Designing a nanobody against a Marinobacterium anti-anti-sigma factor

The target is an anti-anti-sigma factor from Marinobacterium, possibly a single domain of it: MGLEIKQDNTTAFVGVQDEMTIYTVALHWDQLSPLLAQVKAMELDLSAVTEIDSAGVQLLLALKQESTRLHNRFELCRPNDGVVELLQLLRLEQALPVAAGVSGQEAVCNG

The starting binder is a nanobody, numbered sequentially along its chain: DVQLVESGGGLVQPGGSLRLSCAASESISSIILLAWYRQGPGEQRELVAVINNEGGTNYADSVKGRFTISRDNAKNMVYLLMSNLRPEDTAVYYCNRDYFSPWGQGTQVTVSS

The predicted pose of the binder on its target:
């Protein structure tokens, strides 16, 4: 369980394989925030998230805000039903838009 | 560099009410999601309530129907109205924009049984 991280010189490809809750988000932040300084883009796959609470949404906002500060591309990919429902409940669809699809020739966000 | 300062805690009887305040040093209008957390004696900090910039809210199950979060962007304030307080609500309450930003001193709420 945890994060599956792949990166090249430009992009971090991250799959969340566990919960995104008050119990896990500090560990996720500690792993992910240094990567933002090492890359120009982060693509976060949310299809395997087992549970999310509002602290998990705060993590997503923090990653997006830091990416914006660094002028990096940040994309949310394949949010499952639990993630989508919470973003809708909190009215955050515009603040945390989901990528319409995956990048063309690579299996980014899709594994 | 926003500083958030909590106030309004105190000693109350079970069933009582308190309103907590969180004053920001700068505008909060750009802070998309603000939250109240609490930490009881010897416990981990837990999320109590969140509010987005457009009024969407979410609450921990243990406080639903008893607590109300609100924000006033014009006054740079976040509030937590606590009603029907129980001894298990005893904690230091913190206001923050996320779990990773520096924490303030918090405000103590004690519900004596």
């Amino acid at each position: 369980m945890g994060l599956e991280i792949k990166q090249d010189n430009t992009t971090a490809f991250v799959g969340v394989q566990d919960e995104m809750t008050i119990y896990t988000v500090a560990l996720h932040w500690d792993q992910l925030s240094p990567l933002l300084a090492q890359v120009k883009a982060m693509e976060l796959d949310l299809s395997a998230v087992t549970e999310i609470d509002s602290a998990g949404v705060q993590l997503l906002l923090a990653l997006k805000q830091e990416s914006t500060r660094l002028h990096n591309r940040f994309e949310l990919c394949r949010p499952n039903d639990g993630v989508v429902e919470l973003l809708q409940l909190l009215r955050l669809e515009q603040a945390l838009p989901v990528a319409a699809g995956v990048s063309g020739q690579e299996a980014v966000c899709n594994g | 560099d926003v500083q958030l300062v909590e106030s309004g805690g105190g000693l109350v009887q079970p069933g009582g009410s308190l309103r907590l305040s969180c004053a920001a040093s700068e505008s909060i209008s750009s802070i998309i999601l603000l939250a109240w957390y609490r930490q009881g004696p010897g416990e981990q900090r837990e999320l109590v309530a969140v509010i987005n910039n457009e009024g969407g809210t979410n609450y921990a199950d243990s406080v639903k129907g008893r607590f109300t979060i609100s924000r006033d962007n014009a006054k740079n304030m976040v509030y937590l109205l606590m009603s029907n307080l129980r001894p298990e609500d005893t904690a230091v309450y913190y206001c923050n924009r996320d779990y990773f930003s520096p924490w303030g001193q918090g405000t103590q709420v004690t519900v004596s049984s």

Every structure and outcome here reflects a computer model's view of the interface, and none is a laboratory result.

Relative to the starting design, our first baseline, p.Asn52Asp makes the predicted interaction with the target much weaker. The binder's Asn52, in CDR2, hydrogen bonds to the backbone of target Leu90 and Arg91, whereas the mutant has no reliable placement. Asparagine can donate hydrogen bonds to backbone carbonyls and charged aspartate cannot, which may explain the loss. The baseline stays.

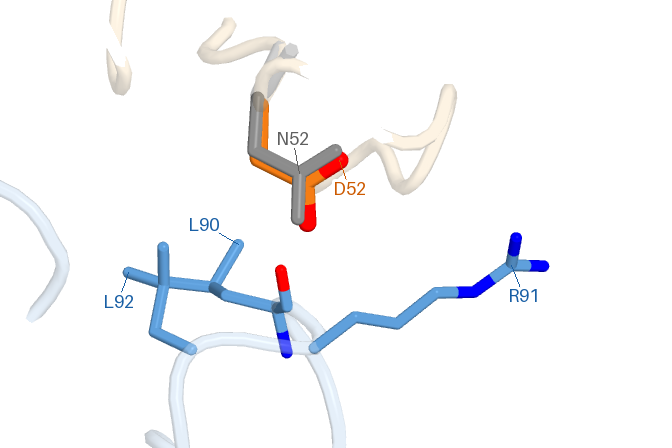
The p.Asn52Asp variant is laid onto the earlier pose near target Leu90, Arg91 and Leu92, with the old side chain gray, the new one orange and target residues blue. These views use one predicted model apiece and draw its polar contacts as dashes; some don't hold up in repeat predictions, and the text doesn't count them.

The next candidate carries p.Ile32Pro + p.Val50Ile, and its predicted affinity falls sharply. In the baseline, Ile32 of CDR1 rests against target Leu61 and Ala95, and Val50 of CDR2 against target Ser54. The mutant cannot be positioned with confidence. Proline may distort CDR1, or isoleucine may crowd a snug site, but we cannot separate the two effects. Neither mutation is kept.

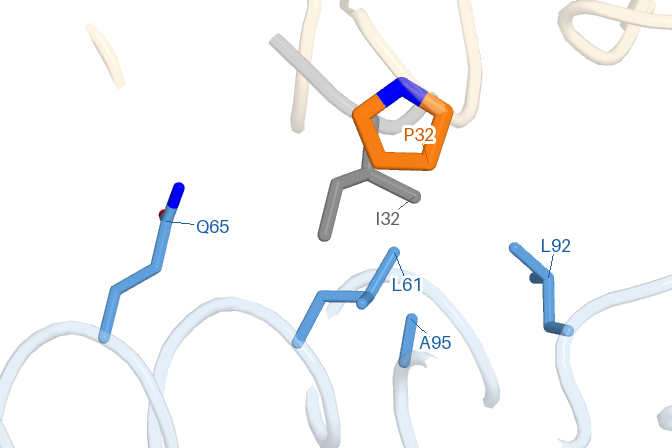
The p.Ile32Pro mutation is shown with target Leu61, Gln65, Leu92 and Ala95.

If p.Gly56Gln were made, binding would probably be about the same. Gly56 in CDR2 only grazes target Leu89, Leu90 and Arg91, while glutamine reaches far enough to lie against Arg91. There is evidently room for a side chain, but an added contact with a flexible arginine may be worth little. The baseline keeps its glycine.

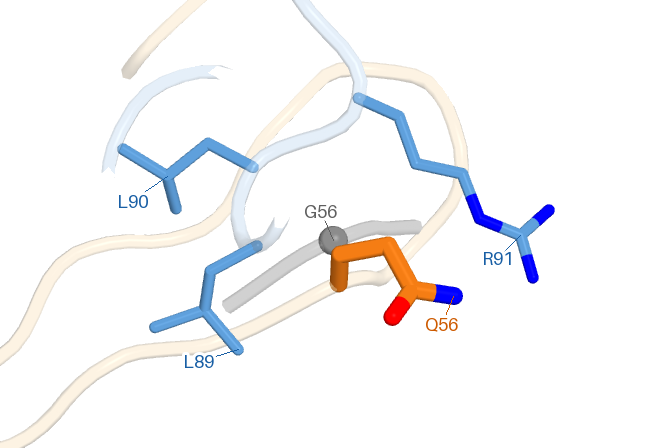
The p.Gly56Gln mutation is shown with target Leu89, Leu90 and Arg91.

Compared with the baseline, p.Leu33Ser + p.Asn52Ser makes the modelled interaction much stronger. In CDR1, Leu33 leans on target Val57, Gln58 and Leu61, and Ser33 exchanges that packing for a hydrogen bond to Gln58. In CDR2, Ser52 keeps the bond to the target's Leu90 backbone, gives up the one to Arg91 and touches Leu92. Elsewhere, binder Glu54 gains packing against target Arg91, and binder Tyr37 loses it against Ile22. Two smaller side chains that can still hydrogen bond may let the loops sit closer, though the credit belongs to the pair. This candidate becomes the baseline.

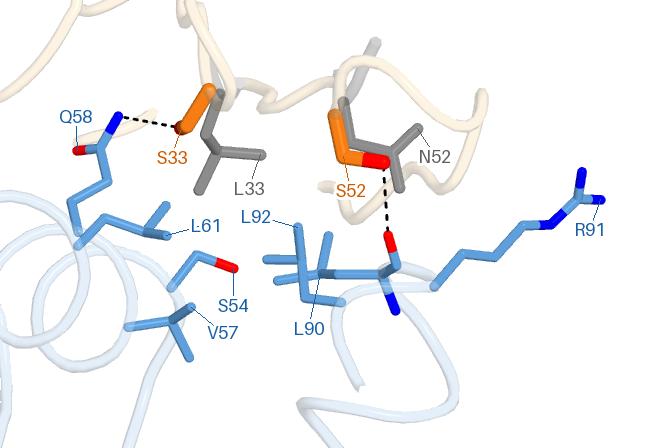
The mutations p.Leu33Ser + p.Asn52Ser are shown with target residues including Gln58, Leu61, Leu90 and Leu92.

With p.Ala35Leu, the binder's computed affinity drops steeply. Ala35 in CDR1 makes only slight contact with target Gln58, and leucine presses against it. The binder's Leu47 picks up target Ile22 and Asp53, but Arg97 in CDR3 loses its hydrogen bond to target Gln65. The extra bulk seems to shift the binder, so new contacts need not mean a better fit. Alanine stays.

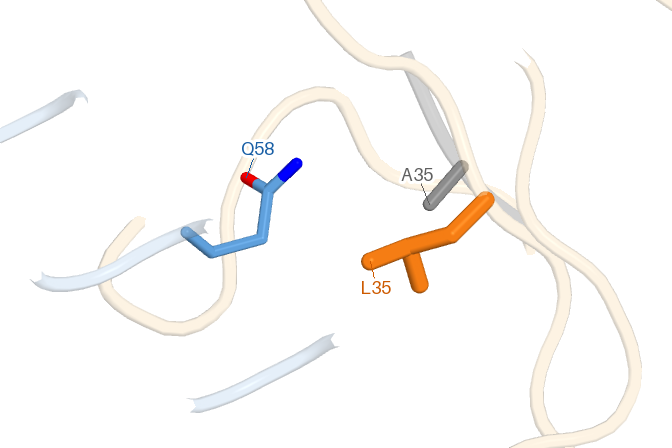
The p.Ala35Leu mutation is shown with target Gln58.

Were p.Gly56Asn + p.Asn58Ile introduced, binding would probably be severely compromised. Beside the lightly engaged Gly56, the binder's Asn58 in CDR2 hydrogen bonds to target Ser54 and rests on Leu89. No dependable arrangement emerges for the mutant. Isoleucine cannot make that bond and position 56 has already tolerated glutamine, so suspicion falls on position 58, although this pair cannot prove it. The baseline is unchanged.

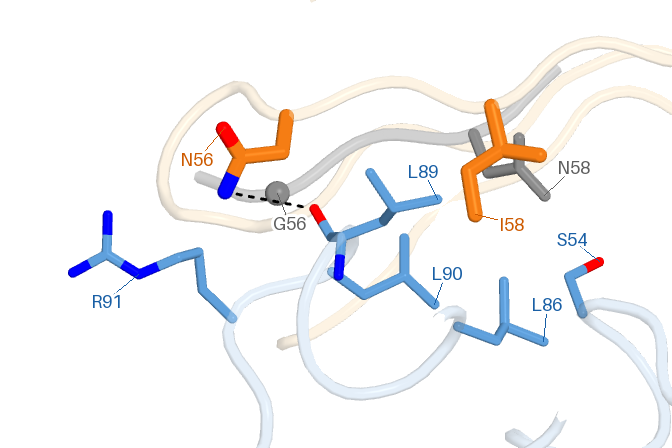
The mutations p.Gly56Asn + p.Asn58Ile are shown with target Ser54, Leu86, Leu89, Leu90 and Arg91.

Against the baseline, p.Phe100Tyr makes the predicted interaction far weaker. Phe100 in CDR3 sits among the target's helical residues Val25, Trp29, Leu59 and Ala62. With tyrosine, the binder adopts a different pose, in which this residue meets target Val84, Leu87, Gln88, Glu93 and Val98 and hydrogen bonds with Gln88 and the Leu96 backbone. A likely reading is that the original hydrophobic pocket offers neither room nor a partner for a hydroxyl. Phenylalanine is retained.

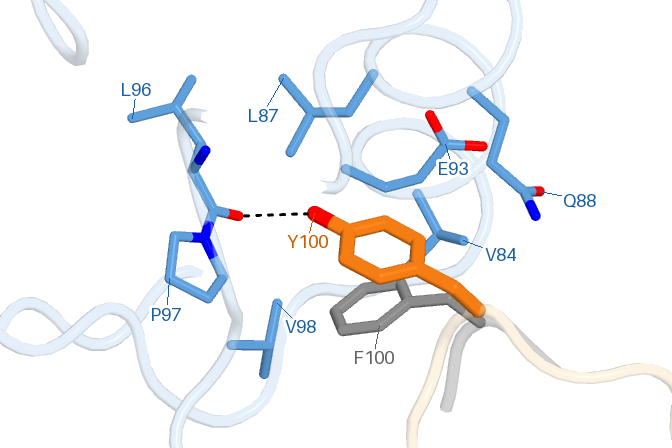
For p.Phe100Tyr, the old binder is laid onto the new pose near target residues including Val84, Leu87, Gln88, Glu93 and Leu96.

When the binder is modified through p.Gly55Asn + p.Asp98Glu, its predicted affinity holds steady. Position 55 in CDR2 just brushes target Arg91 with either residue, and position 98 in CDR3 lies against target Gln58 with either acid. Binder Tyr37 regains its contact with target Ile22, without evident benefit. One mutation is peripheral and the other conservative, which fits the result. Neither is carried forward.

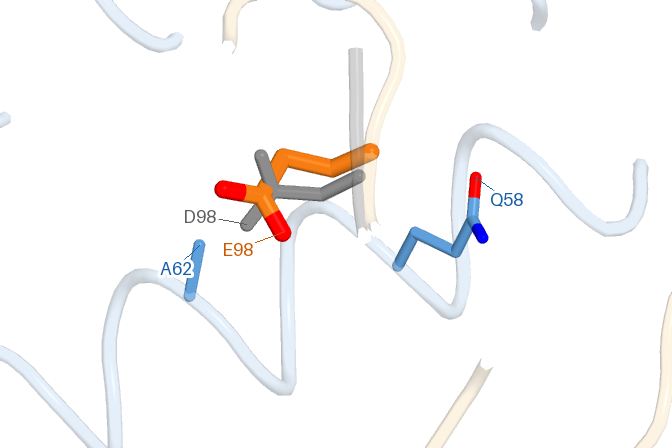
The p.Asp98Glu mutation is shown with target Gln58 and Ala62.

If p.Thr57Pro + p.Tyr99Leu were made, binding would be expected to suffer badly. Thr57 in CDR2 skims target Leu89 and Leu90, while Tyr99 in CDR3 covers target Ile22 and Ala26. The mutant's position on the target is uncertain. Proline removes a backbone hydrogen bond donor and may deform CDR2, and leucine offers less surface than tyrosine, so either could be responsible. We keep the baseline.

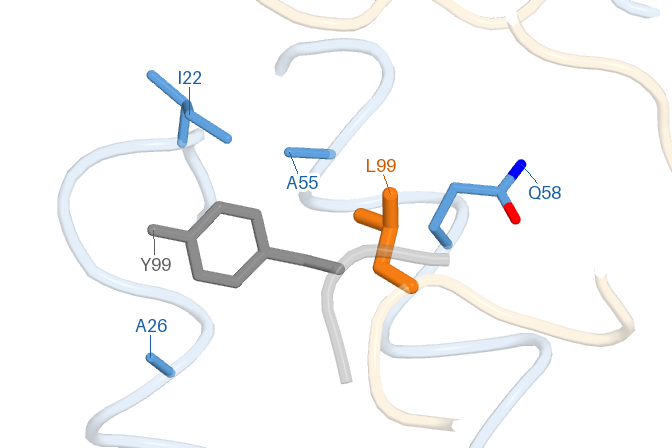
The p.Tyr99Leu mutation is shown with target Ile22, Ala26, Ala55 and Gln58.

Relative to the baseline, p.Ala35Asp makes the computed interaction much weaker. Aspartate turns alanine's faint contact with target Gln58 into a hydrogen bond, and binder Val50 gains target Leu90. However, binder Arg97 loses both its backbone bond to Gln58 and its bond to Gln65. A hydrophobic and a charged replacement have now each disturbed Arg97, suggesting that size is the shared problem at position 35. Alanine again stays.

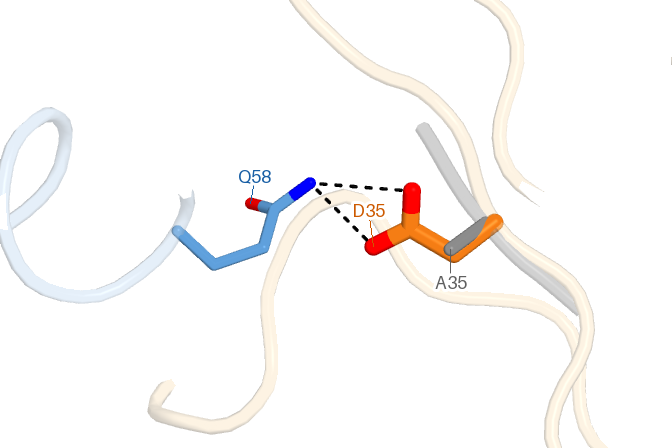
The p.Ala35Asp mutation is shown with target Gln58.

The binder next receives p.Asn58Asp, and its predicted affinity rises. Like asparagine, Asp58 hydrogen bonds to target Ser54 and rests on Leu89, so the contacts alone do not explain the gain. A carboxylate may simply be the better acceptor for the serine hydroxyl. Notice that the same substitution fared poorly at position 52, where the partners are backbone groups. This candidate is the new baseline.

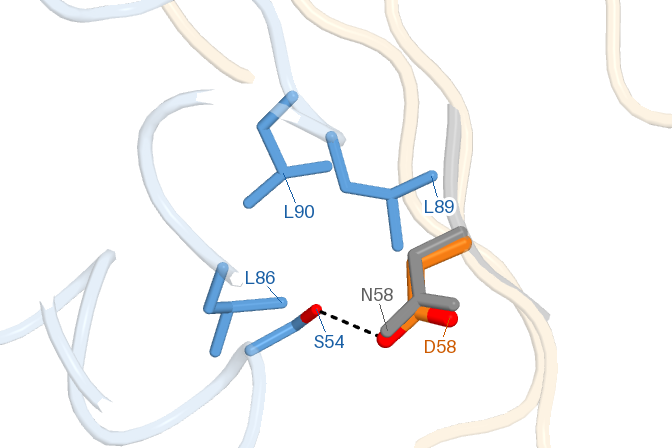
The p.Asn58Asp mutation is shown with target Ser54, Leu86, Leu89 and Leu90.

With p.Ser52Tyr in place, binding would probably be greatly impaired. The ring spreads over target Val57, Leu61, Leu90 and Leu92, but serine's bond to the Leu90 backbone disappears. Binder Val50, Asp58 and Tyr99 also lose their packing against target Ser54, Leu89 and Ala26, respectively. Tyrosine appears to act as a wedge. Taken with the asparagine and aspartate results, this suggests that position 52 needs a compact, neutral hydrogen bond donor. Serine remains.

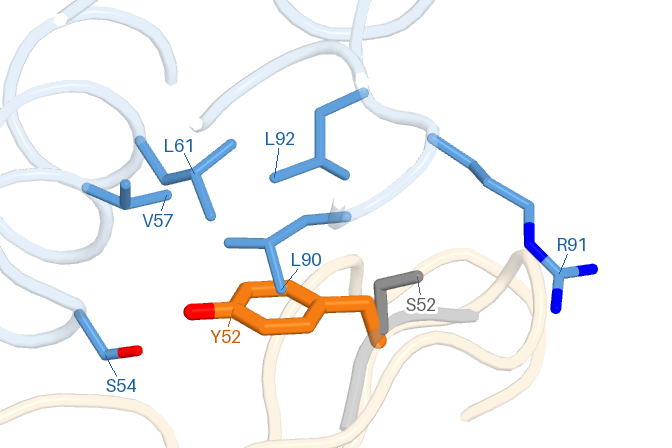
The p.Ser52Tyr mutation is shown with target residues including Val57, Leu61, Leu90 and Leu92.

Set against the baseline, p.Asp58Val makes the modelled interaction far weaker. Valine nestles against target Leu86, Leu89 and Leu90, and binder Val50 also reaches Leu90, but the hydrogen bond to target Ser54 is gone. Despite the surrounding leucines, that polar link seems to matter more than added hydrophobic contact, in agreement with the earlier isoleucine candidate. Aspartate is kept.

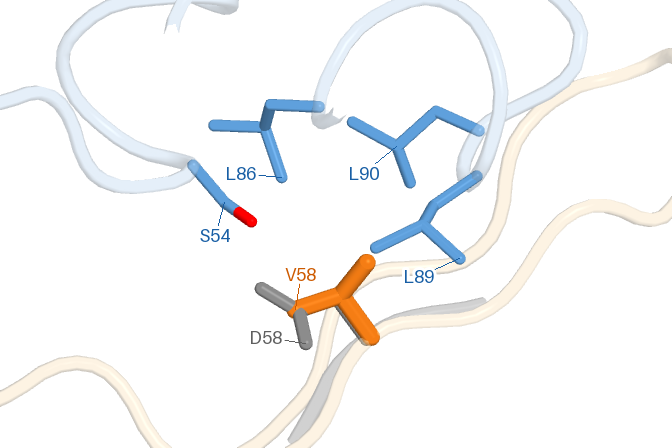
The p.Asp58Val mutation is shown with target Ser54, Leu86, Leu89 and Leu90.

Through p.Ser33Gly, the binder's expected affinity falls a long way. Glycine cannot reproduce serine's side-chain bond to target Gln58 and hardly reaches Gln58 or Leu61. CDR3 loosens too, as Arg97 loses target Gln65, Asp98 loses Gln58 and Tyr99 loses Ala26. Smallness alone is therefore not enough, and the serine hydroxyl may help hold the neighboring contacts in register. The baseline stands.

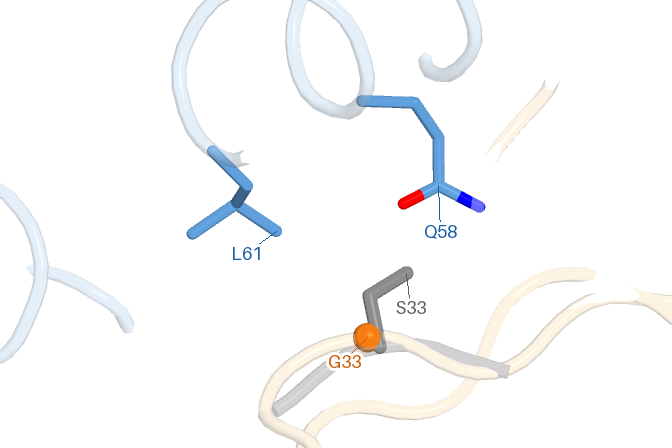
The p.Ser33Gly mutation is shown with target Gln58 and Leu61.

If p.Glu54Gln + p.Arg97Trp were made, binding would probably be heavily compromised. In CDR2, the binder's Gln54 keeps glutamate's backbone bond and packing with target Arg91, though without the complementary charge. Trp97 preserves the backbone bond to target Gln58 but loses the bond to Gln65. Binder Leu47 also parts from target Ala55, and Asp98 from Gln58. The Gln65 bond has vanished in other poor candidates, which points toward position 97, but the lost charge at 54 could contribute. Both mutations are set aside.

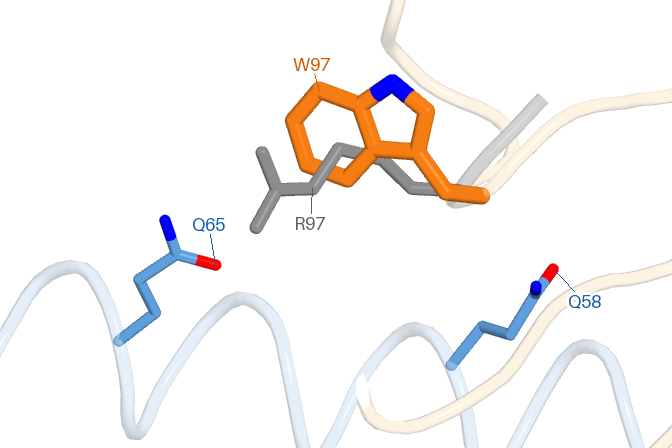
The p.Arg97Trp mutation is shown with target Gln58 and Gln65.

Relative to the baseline, p.Ile32Trp + p.Tyr99Ile makes the predicted interaction stronger. Trp32 retains isoleucine's contacts with target Leu61 and Ala95 and extends along the helix to Lys64 and Gln65. Ile99 keeps target Ala26 and trades Ile22 for Val25. The broad indole plausibly covers more of the helix, while isoleucine suits its nonpolar neighbors, but neither is tested alone. Since position 99 can evidently do without a ring, proline looks the likelier problem in the earlier leucine candidate. Both mutations join the baseline.

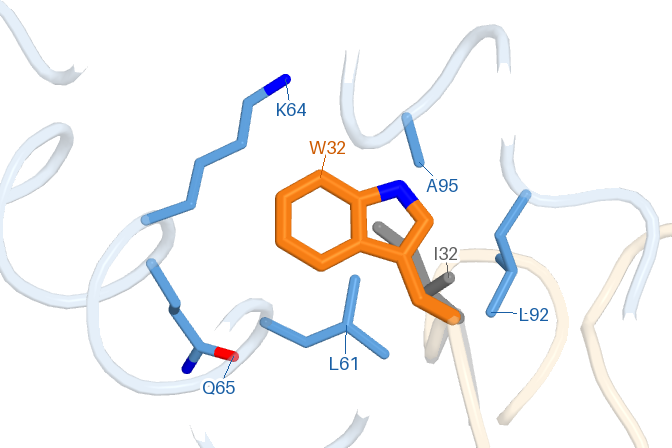
The p.Ile32Trp mutation is shown with target Leu61, Lys64, Gln65, Leu92 and Ala95.

The best design overall thus carries p.Ile32Trp + p.Leu33Ser + p.Asn52Ser + p.Asn58Asp + p.Tyr99Ile. Its interface is modelled with confidence, and it is predicted to bind far better than the starting nanobody.

Its sequence is: DVQLVESGGGLVQPGGSLRLSCAASESISSIWSLAWYRQGPGEQRELVAVISNEGGTDYADSVKGRFTISRDNAKNMVYLLMSNLRPEDTAVYYCNRDIFSPWGQGTQVTVSS

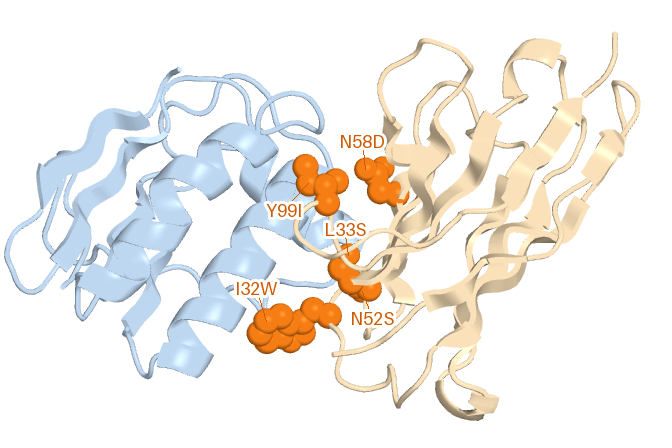
The whole final complex shows the target in pale blue and the binder in pale orange, with side chains that differ from the start as orange spheres.

For this target, the predictions favor a polar center flanked by hydrophobic contacts. Target Gln58 is the hub, hydrogen bonded by binder Ser33, framework Tyr37 and the backbone of Arg97, whose link to target Gln65 also appears worth protecting. On one flank, binder position 100 favors phenylalanine in the pocket formed by target Val25, Trp29, Leu59 and Ala62. The best design adds a nonpolar isoleucine beside it at 99, and a large aromatic at 32 over target Leu61 to Gln65. In CDR2, position 52 favors a small neutral donor for the target's Leu90 backbone, and position 58 an acceptor for target Ser54, with aspartate the best tried. Binder positions 55, 56 and 98 tolerate the polar replacements in the neutral candidates, without gain.

The predictions argue against enlarging binder Ala35, putting aspartate or a bulky ring at 52, removing the hydroxyl at 33, adding one at 100, or making 58 hydrophobic. Prolines at 32 and 57 are suspect, though each is tried only alongside another mutation. Above all, they discourage trading an established hydrogen bond for extra bulk in the close-fitting center of the interface.